# Stepwise changes to a minibinder against a Chloroflexota transcriptional repressor

The target was a transcriptional repressor from Chloroflexota.

Target sequence: MDWQKLLTQAGFRISKPRKQVMQLLESTQTPQTALAIYQQLRAQGARLSLVSVYRTLELFVSLGLISMVYEPEGSLGYVPASAGHHHYILCQVCHRAVEFAGTEDLAGLIYQVENQTQFLVSDHLLQFFGVCPKCQNKSKESA

Starting minibinder sequence: SDIERKLEELFEKYPGNPERLREVILEEFRERVRRGASREELEEFIRNYAKFTGMNYSPLVRRMREILRNA

The predicted pose of the binder on its target:
């Protein structure tokens, strides 16, 4: 879905900083932190504060336009998100994040969790880590 | 906030030198401890560092939390 349409439908303007942040995120294959986005935009001549970058990212997360992805070394970064239920797998070698469609296949697990804990489950987080096809081949070539 | 401005200042001052940046971040945290900053202020410092860098579980964050526990 067009992120600009979603943003305006939610009552927000397509400001230059918001466009710059989203375009940078769309131009990368790896998760980007608020600091990394800020530094790259400043190097391109943008005049925005780190706080304003972070607030833009918060807004985009709240509207479902971007997602947070966990890096293997413990940091969180941002990626553009498709609409609907989705999750990510991250390559532990090149850090490329790949989206895949979520399913409702977790119904059995959710039932077990509710039975064991007596909680009513409202949501979940799911992410995988692995090695992408490109890095699998690179491992064979470099040996 | 004062913490947000200070962190932005330090991030801009040491581009491309992450080891030096980590040293000055830790020294700023220690200085705030030395001058009697509240637990709330010190936790805010750690939260803001983590939110900007995405580094919730880095050695630096762990070190700052250890200092806070011993303060």
């Amino acid at each position: 879905m067009d992120w600009q349409k979603l943003l305006t439908q939610a009552g927000f303007r397509i400001s230059k900083p918001r466009k710059q942040v989203m375009q940078l995120l769309e131009s990368t294959q790896t998760p980007q932190t608020a600091l990394a986005i800020y530094q790259q935009l400043r190097a391109q001549g943008a005049r925005l504060s780190l706080v304003s970058v972070y607030r833009t990212l918060e807004l985009f997360v709240s509207l479902g336009l971007i997602s947070m992805v966990y890096e293997p070394e413990g940091s969180l970064g941002y990626v553009p998100a498709s609409a609907g239920h989705h999750h990510y797998i991250l390559c532990q070698v090149c850090h490329r994040a790949v989206e895949f469609a979520g399913t409702e296949d977790l119904a059995g697990l959710i039932y077990q969790v509710e039975n064991q804990t007596q909680f009513l489950v409202s949501d979940h987080l799911l992410q995988f880590f692995g090695v992408c096809p490109k890095c699998q081949n690179k491992s064979k070539e470099s040996a | 906030s004062d913490i947000e401005r200070k962190l932005e200042e330090l991030f801009e001052k040491y581009p491309g030198n992450p080891e030096r940046l980590r040293e000055v971040i830790l020294e700023e945290f220690r200085e705030r401890v030395r001058r009697g900053a509240s637990r709330e202020e010190l936790e805010e410092f750690i939260r803001n560092y983590a939110k900007f860098t995405g580094m919730n579980y880095s050695p630096l964050v762990r070190r700052m939390r250890e200092i806070l526990r011993n303060a």

All structures and binding outcomes described here were computed, and none was measured.

## Step 1: Gly54Tyr

With Gly54Tyr, in a binder loop, the variant was predicted to bind worse. The glycine had formed a backbone-to-backbone hydrogen bond with target Leu76, whereas the variant could not be placed reliably. A bulky ring may not fit where the backbones approach so closely. The starting sequence remained the working design.

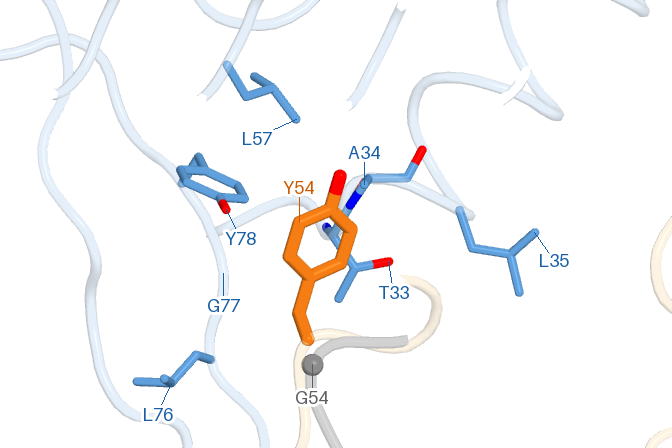
Gly54Tyr is overlaid on the earlier pose, with the old side chain gray, the new one orange, and target residues including Thr33, Leu76 and Tyr78 blue. In every panel, a dashed line is a polar contact in that particular model; the description keeps to bonds found in a majority of the models.

## Step 2: Glu12Asp

Predicted binding was stronger after Glu12Asp, in the binder's first helix. Both residues hydrogen-bonded to target Tyr38, rested against it and formed a salt bridge with target Arg42. Aspartate carries the same charge on a shorter side chain and may lose less freedom on binding, though the contacts alone did not explain the gain. Asp12 entered the working design.

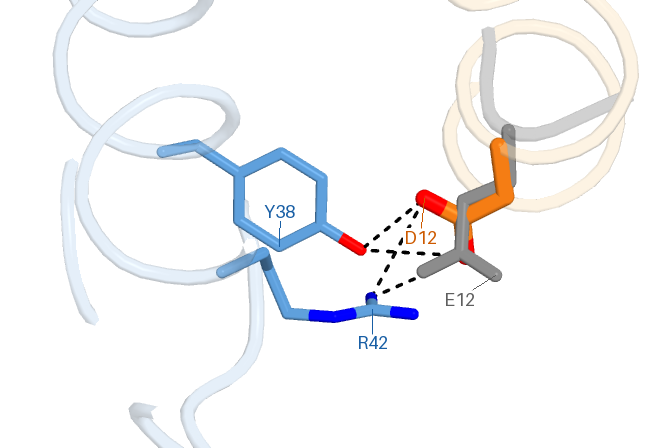
Glu12Asp is shown with target Tyr38 and Arg42.

## Step 3: Phe11Leu/Lys51Arg

The Phe11Leu/Lys51Arg variant was expected to be a much weaker binder and was dropped. Phe11, in the binder's first helix, had nestled against target Leu35 and Leu50, while Lys51, in its third, lay against target Tyr54. No dependable complex emerged afterward. Leucine may have underfilled the hydrophobic patch, or arginine's broad tip may have fitted poorly, but the effects could not be separated.

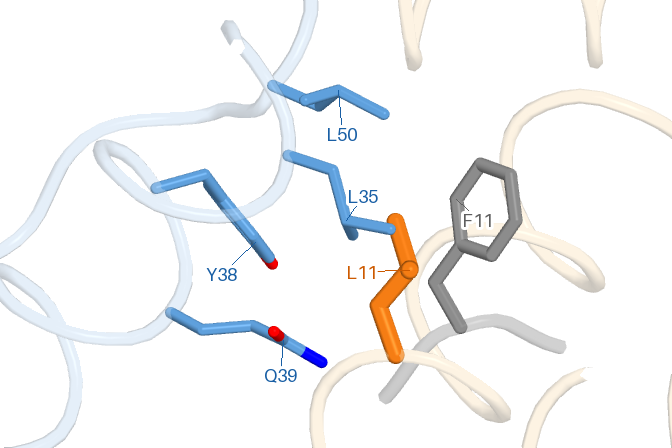
Phe11Leu appears among target Leu35, Tyr38, Gln39 and Leu50.

## Step 4: Glu8Val

Glu8Val, in the binder's first helix, was expected to hurt greatly. In the working design, the glutamate lay against target Tyr38, Ser49 and Leu50, hydrogen-bonding to Tyr38 and the Leu50 backbone. Valine's short, branched side chain cannot form hydrogen bonds, which may explain why the variant had no convincing bound arrangement. The change was discarded.

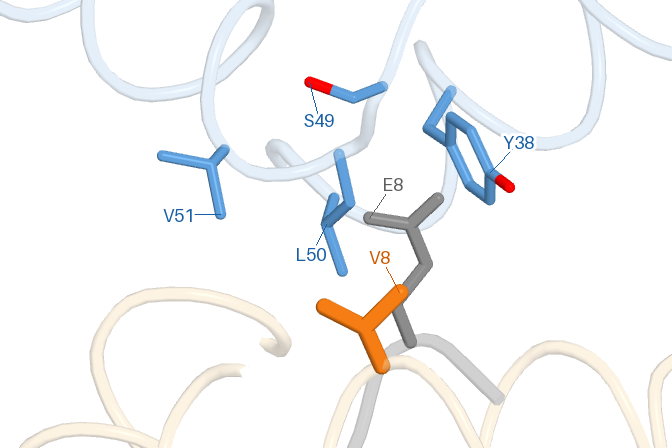
Glu8Val is drawn beside target Tyr38, Ser49, Leu50 and Val51.

## Step 5: Lys51Ile/Thr53Asn

Predicted binding was far weaker with Lys51Ile/Thr53Asn, both in the binder's third helix. The lysine had leaned on target Tyr54, and the threonine had only grazed target Thr33 and Leu35. The variant's placement was too uncertain to reveal new contacts. Either change might have disturbed this end of the helix, and neither was kept.

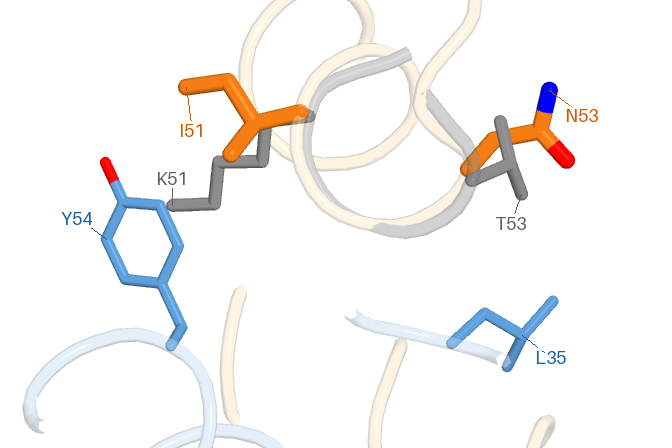
Lys51Ile/Thr53Asn is shown with target Leu35 and Tyr54.

## Step 6: Lys51Gly

Lys51Gly left predicted binding about the same. Without a side chain, binder position 51 only brushed target Ala34 and Tyr54, but a salt bridge appeared elsewhere, between binder Glu4 and target Arg55. That pairing may have offset the lost packing against Tyr54. The working design retained its lysine.

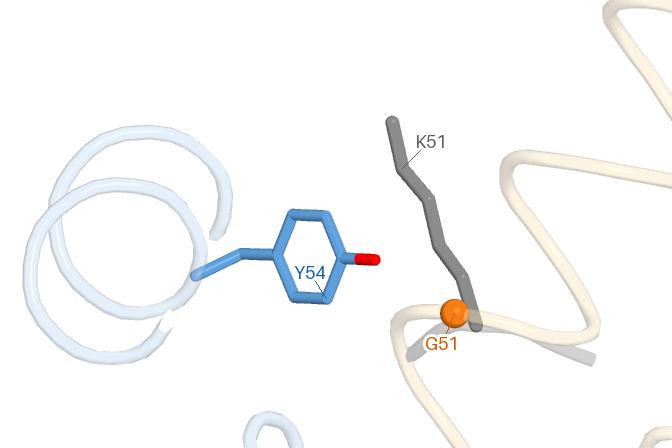
Lys51Gly appears next to target Tyr54.

## Step 7: Glu8Gln

The binder carrying Glu8Gln was predicted to bind far worse and was set aside. It had no reliable position on the target, so the hydrogen bonds to target Tyr38 and Leu50 could not be assessed. Glutamine has about the reach of glutamate but lacks its charge, which may have made those bonds less favorable in this design.

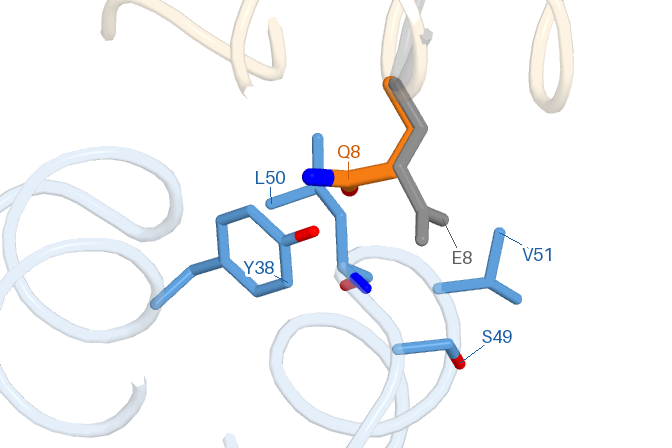
Glu8Gln is overlaid on the earlier pose near target Tyr38, Ser49, Leu50 and Val51.

## Step 8: Phe11Leu/Lys51Val

Phe11Leu/Lys51Val made predicted binding much weaker and was not carried forward. The original residues had covered target Leu35, Leu50 and Tyr54, and their replacements yielded no trustworthy complex. Because step 3 shared Phe11Leu, and Lys51 had been dispensable in step 6, suspicion fell on the lost aromatic ring. However, Phe11Leu was never tried alone, and valine is also a poor helix former.

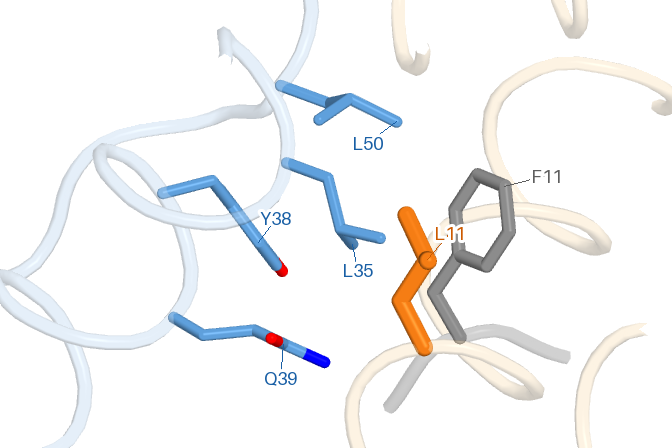
Phe11Leu is drawn with target Leu35, Tyr38, Gln39 and Leu50.

## Step 9: Phe52Met/Gly54Ser

Phe52Met/Gly54Ser, in the binder's third helix and the following loop, was expected to hurt severely. The phenylalanine had sat against target Leu50 and Tyr54, and the backbones at binder positions 52 and 54 had hydrogen-bonded to target Leu35 and Leu76, respectively. The variant could not be positioned with confidence. Losing the flat ring, crowding the loop or both could have been responsible, and the pair was rejected.

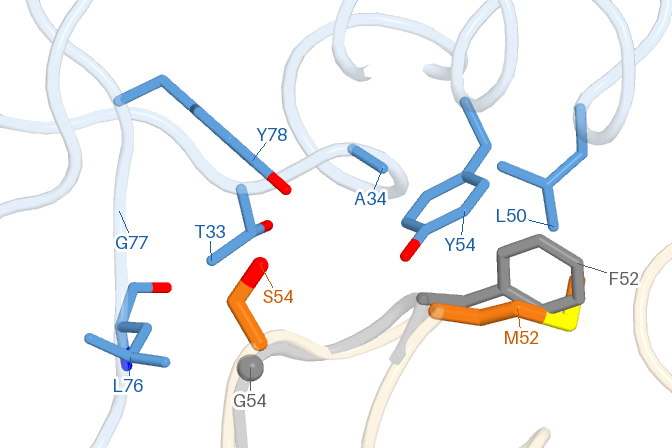
Phe52Met/Gly54Ser is overlaid on the earlier pose among target residues including Ala34, Leu50, Tyr54 and Leu76.

## Step 10: Met55Leu

With Met55Leu, in the same loop, the binder was predicted to bind about as well as before. Leucine, like methionine, only skimmed target Ser75, so exchanging these hydrophobic side chains probably mattered little. Binder Tyr57 newly settled against target Gly74 without evident benefit, and the change was not adopted.

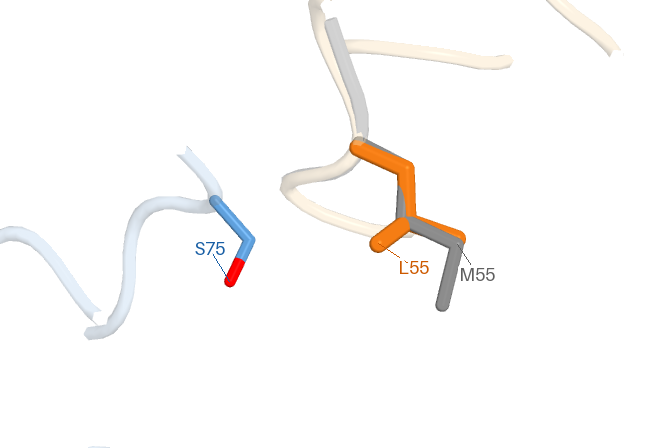
Met55Leu is shown beside target Ser75.

## Step 11: Glu8Gln/Pro15Ile

The Glu8Gln/Pro15Ile variant was expected to be a stronger binder and became the working design. Binder Gln8 preserved the glutamate's packing and its hydrogen bonds to target Tyr38 and the Leu50 backbone. In the loop after the binder's first helix, Pro15 had made no lasting contact, whereas Ile15 rested against target Gln39.

Since Glu8Gln alone had been strongly unfavorable in step 7, the difference between those variants lay in Pro15Ile. Added packing, or release from proline's backbone constraint, may have steadied the interface enough to accommodate glutamine. Whether Gln8 offered any benefit of its own remained unknown.

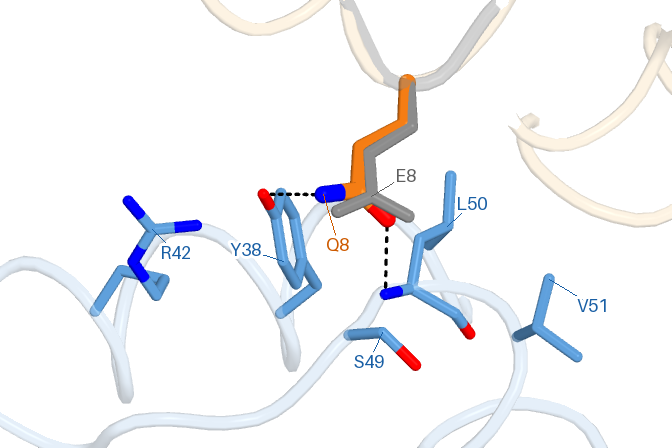
Glu8Gln appears with target Tyr38, Arg42, Ser49, Leu50 and Val51.

## Step 12: Glu43Arg

Glu43Arg, in the binder's third helix, was expected neither to help nor to hurt appreciably. Neither residue made persistent contact with the target, so the charge reversal was probably too remote to matter. The working design kept Glu43.

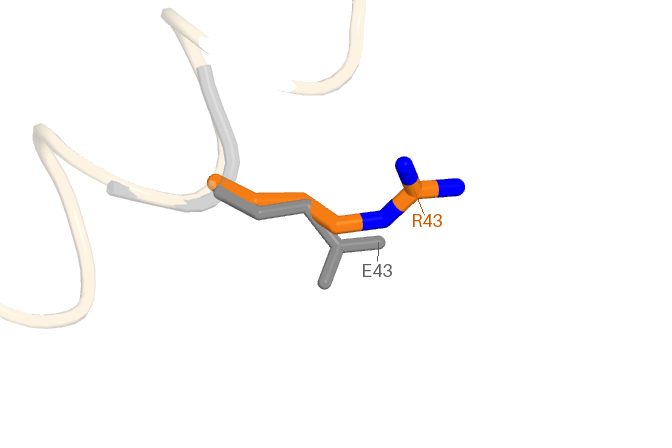
Glu43Arg is shown with no target residue near enough to draw.

## Step 13: Lys51Gly

Applied to the updated working design, Lys51Gly gave weaker predicted binding and was discarded. As in step 6, packing on target Tyr54 gave way to glancing contact with target Ala34 and Tyr54, while binder Glu4 gained a salt bridge to target Arg55. The contacts therefore did not explain the different outcome. A change that had been neutral became costly once the binder carried Gln8 and Ile15.

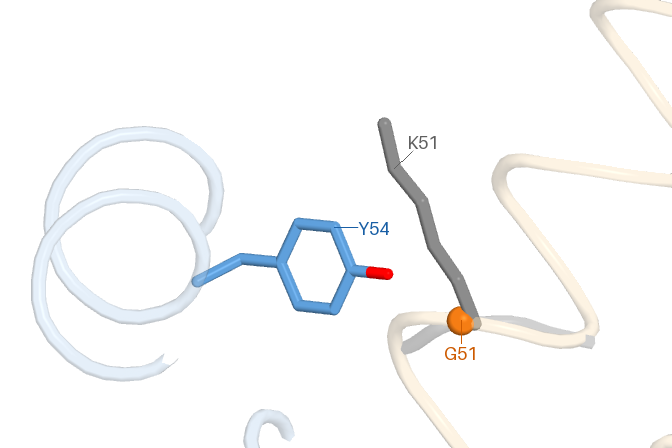
Lys51Gly is drawn alongside target Tyr54.

## Step 14: Phe52Ser

The Phe52Ser variant was predicted to bind much worse, so the binder's phenylalanine stayed. Its ring had lain against target Leu50 and Tyr54, a surface that small, polar serine probably could not cover, and no credible bound arrangement remained. Unlike step 9, this step tied a large loss to position 52 alone.

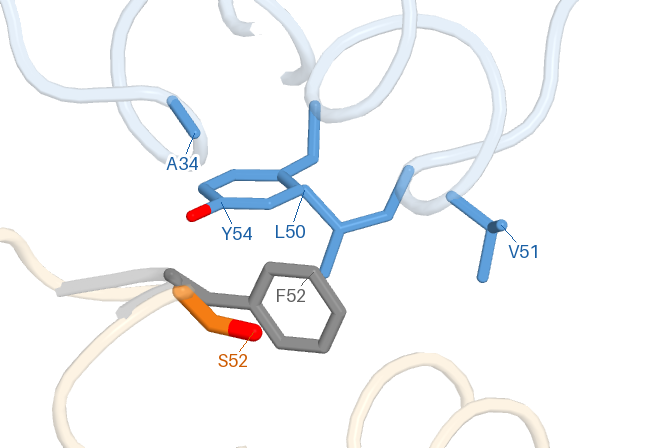
Phe52Ser is overlaid on the earlier pose with target Ala34, Leu50, Val51 and Tyr54.

## Step 15: Gln8Thr

Predicted binding became far weaker with Gln8Thr, which was not kept. The binder's glutamine had hydrogen-bonded to target Tyr38 and the Leu50 backbone, while the threonine variant's placement was unresolved. Threonine can form hydrogen bonds, but like valine it is short and branches near the backbone. Polarity without sufficient reach was apparently not enough.

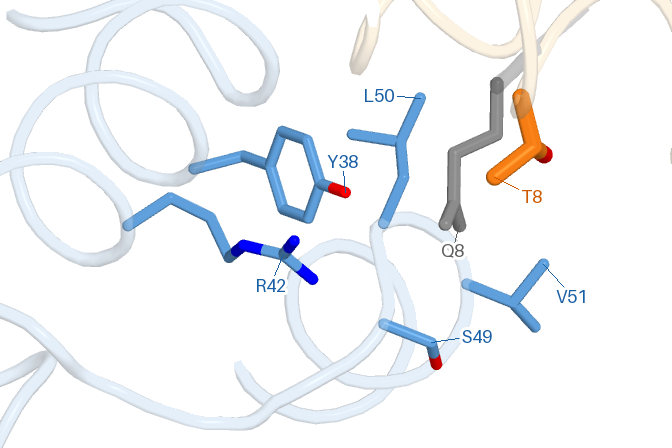
Gln8Thr appears among target Tyr38, Arg42, Ser49, Leu50 and Val51.

## Step 16: Met55Gln

Met55Gln was expected to help, and it joined the working design. The old and new loop residues both made only faint contact with target Ser75, leaving the gain unexplained by contacts. A polar amide may suit this lightly engaged position better than a hydrophobic side chain, an idea consistent with leucine's neutral result.

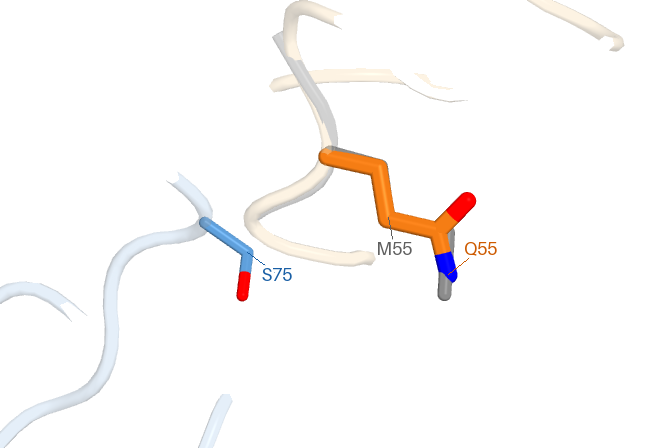
Met55Gln is shown next to target Ser75.

## Step 17: Val24Ala

Predicted binding was essentially unchanged by Val24Ala, in the binder's second helix. Neither valine nor alanine engaged the target consistently, and the fold apparently tolerated the smaller side chain. Val24 was retained.

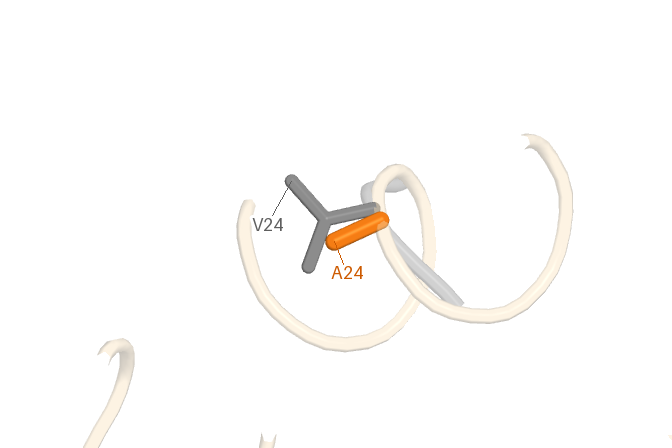
Val24Ala appears with no target residue within drawing range.

## The final design

The best design came from step 16 and carried Glu8Gln/Glu12Asp/Pro15Ile/Met55Gln. It was predicted to bind far better than the starting minibinder, with a confidently modelled interface.

Final sequence: SDIERKLQELFDKYIGNPERLREVILEEFRERVRRGASREELEEFIRNYAKFTGQNYSPLVRRMREILRNA

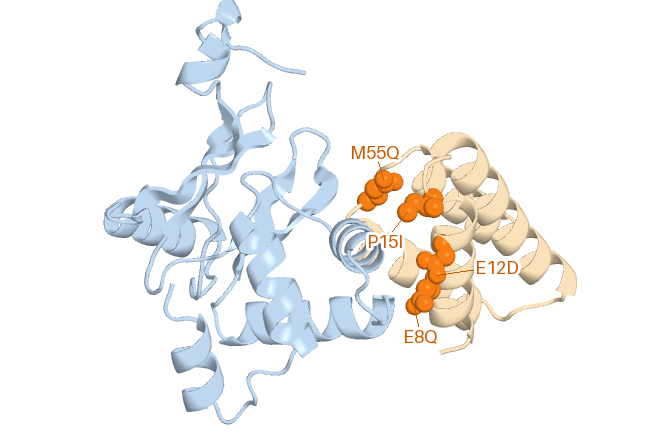
The whole final complex is shown with the target pale blue, the binder pale orange, and side chains that differ from the start as orange spheres.

## What this target wants from a binder

Around target Tyr38, the predictions favored hydrogen-bonding partners on the binder's first helix. Position 8 needed a long polar side chain, either glutamate or, when accompanied by Ile15 against target Gln39, glutamine. Aspartate was preferred to glutamate at position 12, although its salt bridge to target Arg42 was not among the final contacts.

Over target Leu35, Leu50 and Tyr54, they favored the binder's aromatic Phe11 and Phe52, with the more direct evidence for Phe52. Binder Lys51 added packing on target Tyr54, as did the untested binder Glu4 on target Val51. Backbone hydrogen bonds joined binder Phe52 to target Leu35 and binder Gly54 to target Leu76, and glutamine was the best residue tried at neighboring position 55.

The predictions argued against short, branched residues at binder position 8, loss of the ring at 52 and probably at 11, a bulky residue at 54, and glycine at 51 once Gln8 and Ile15 were present.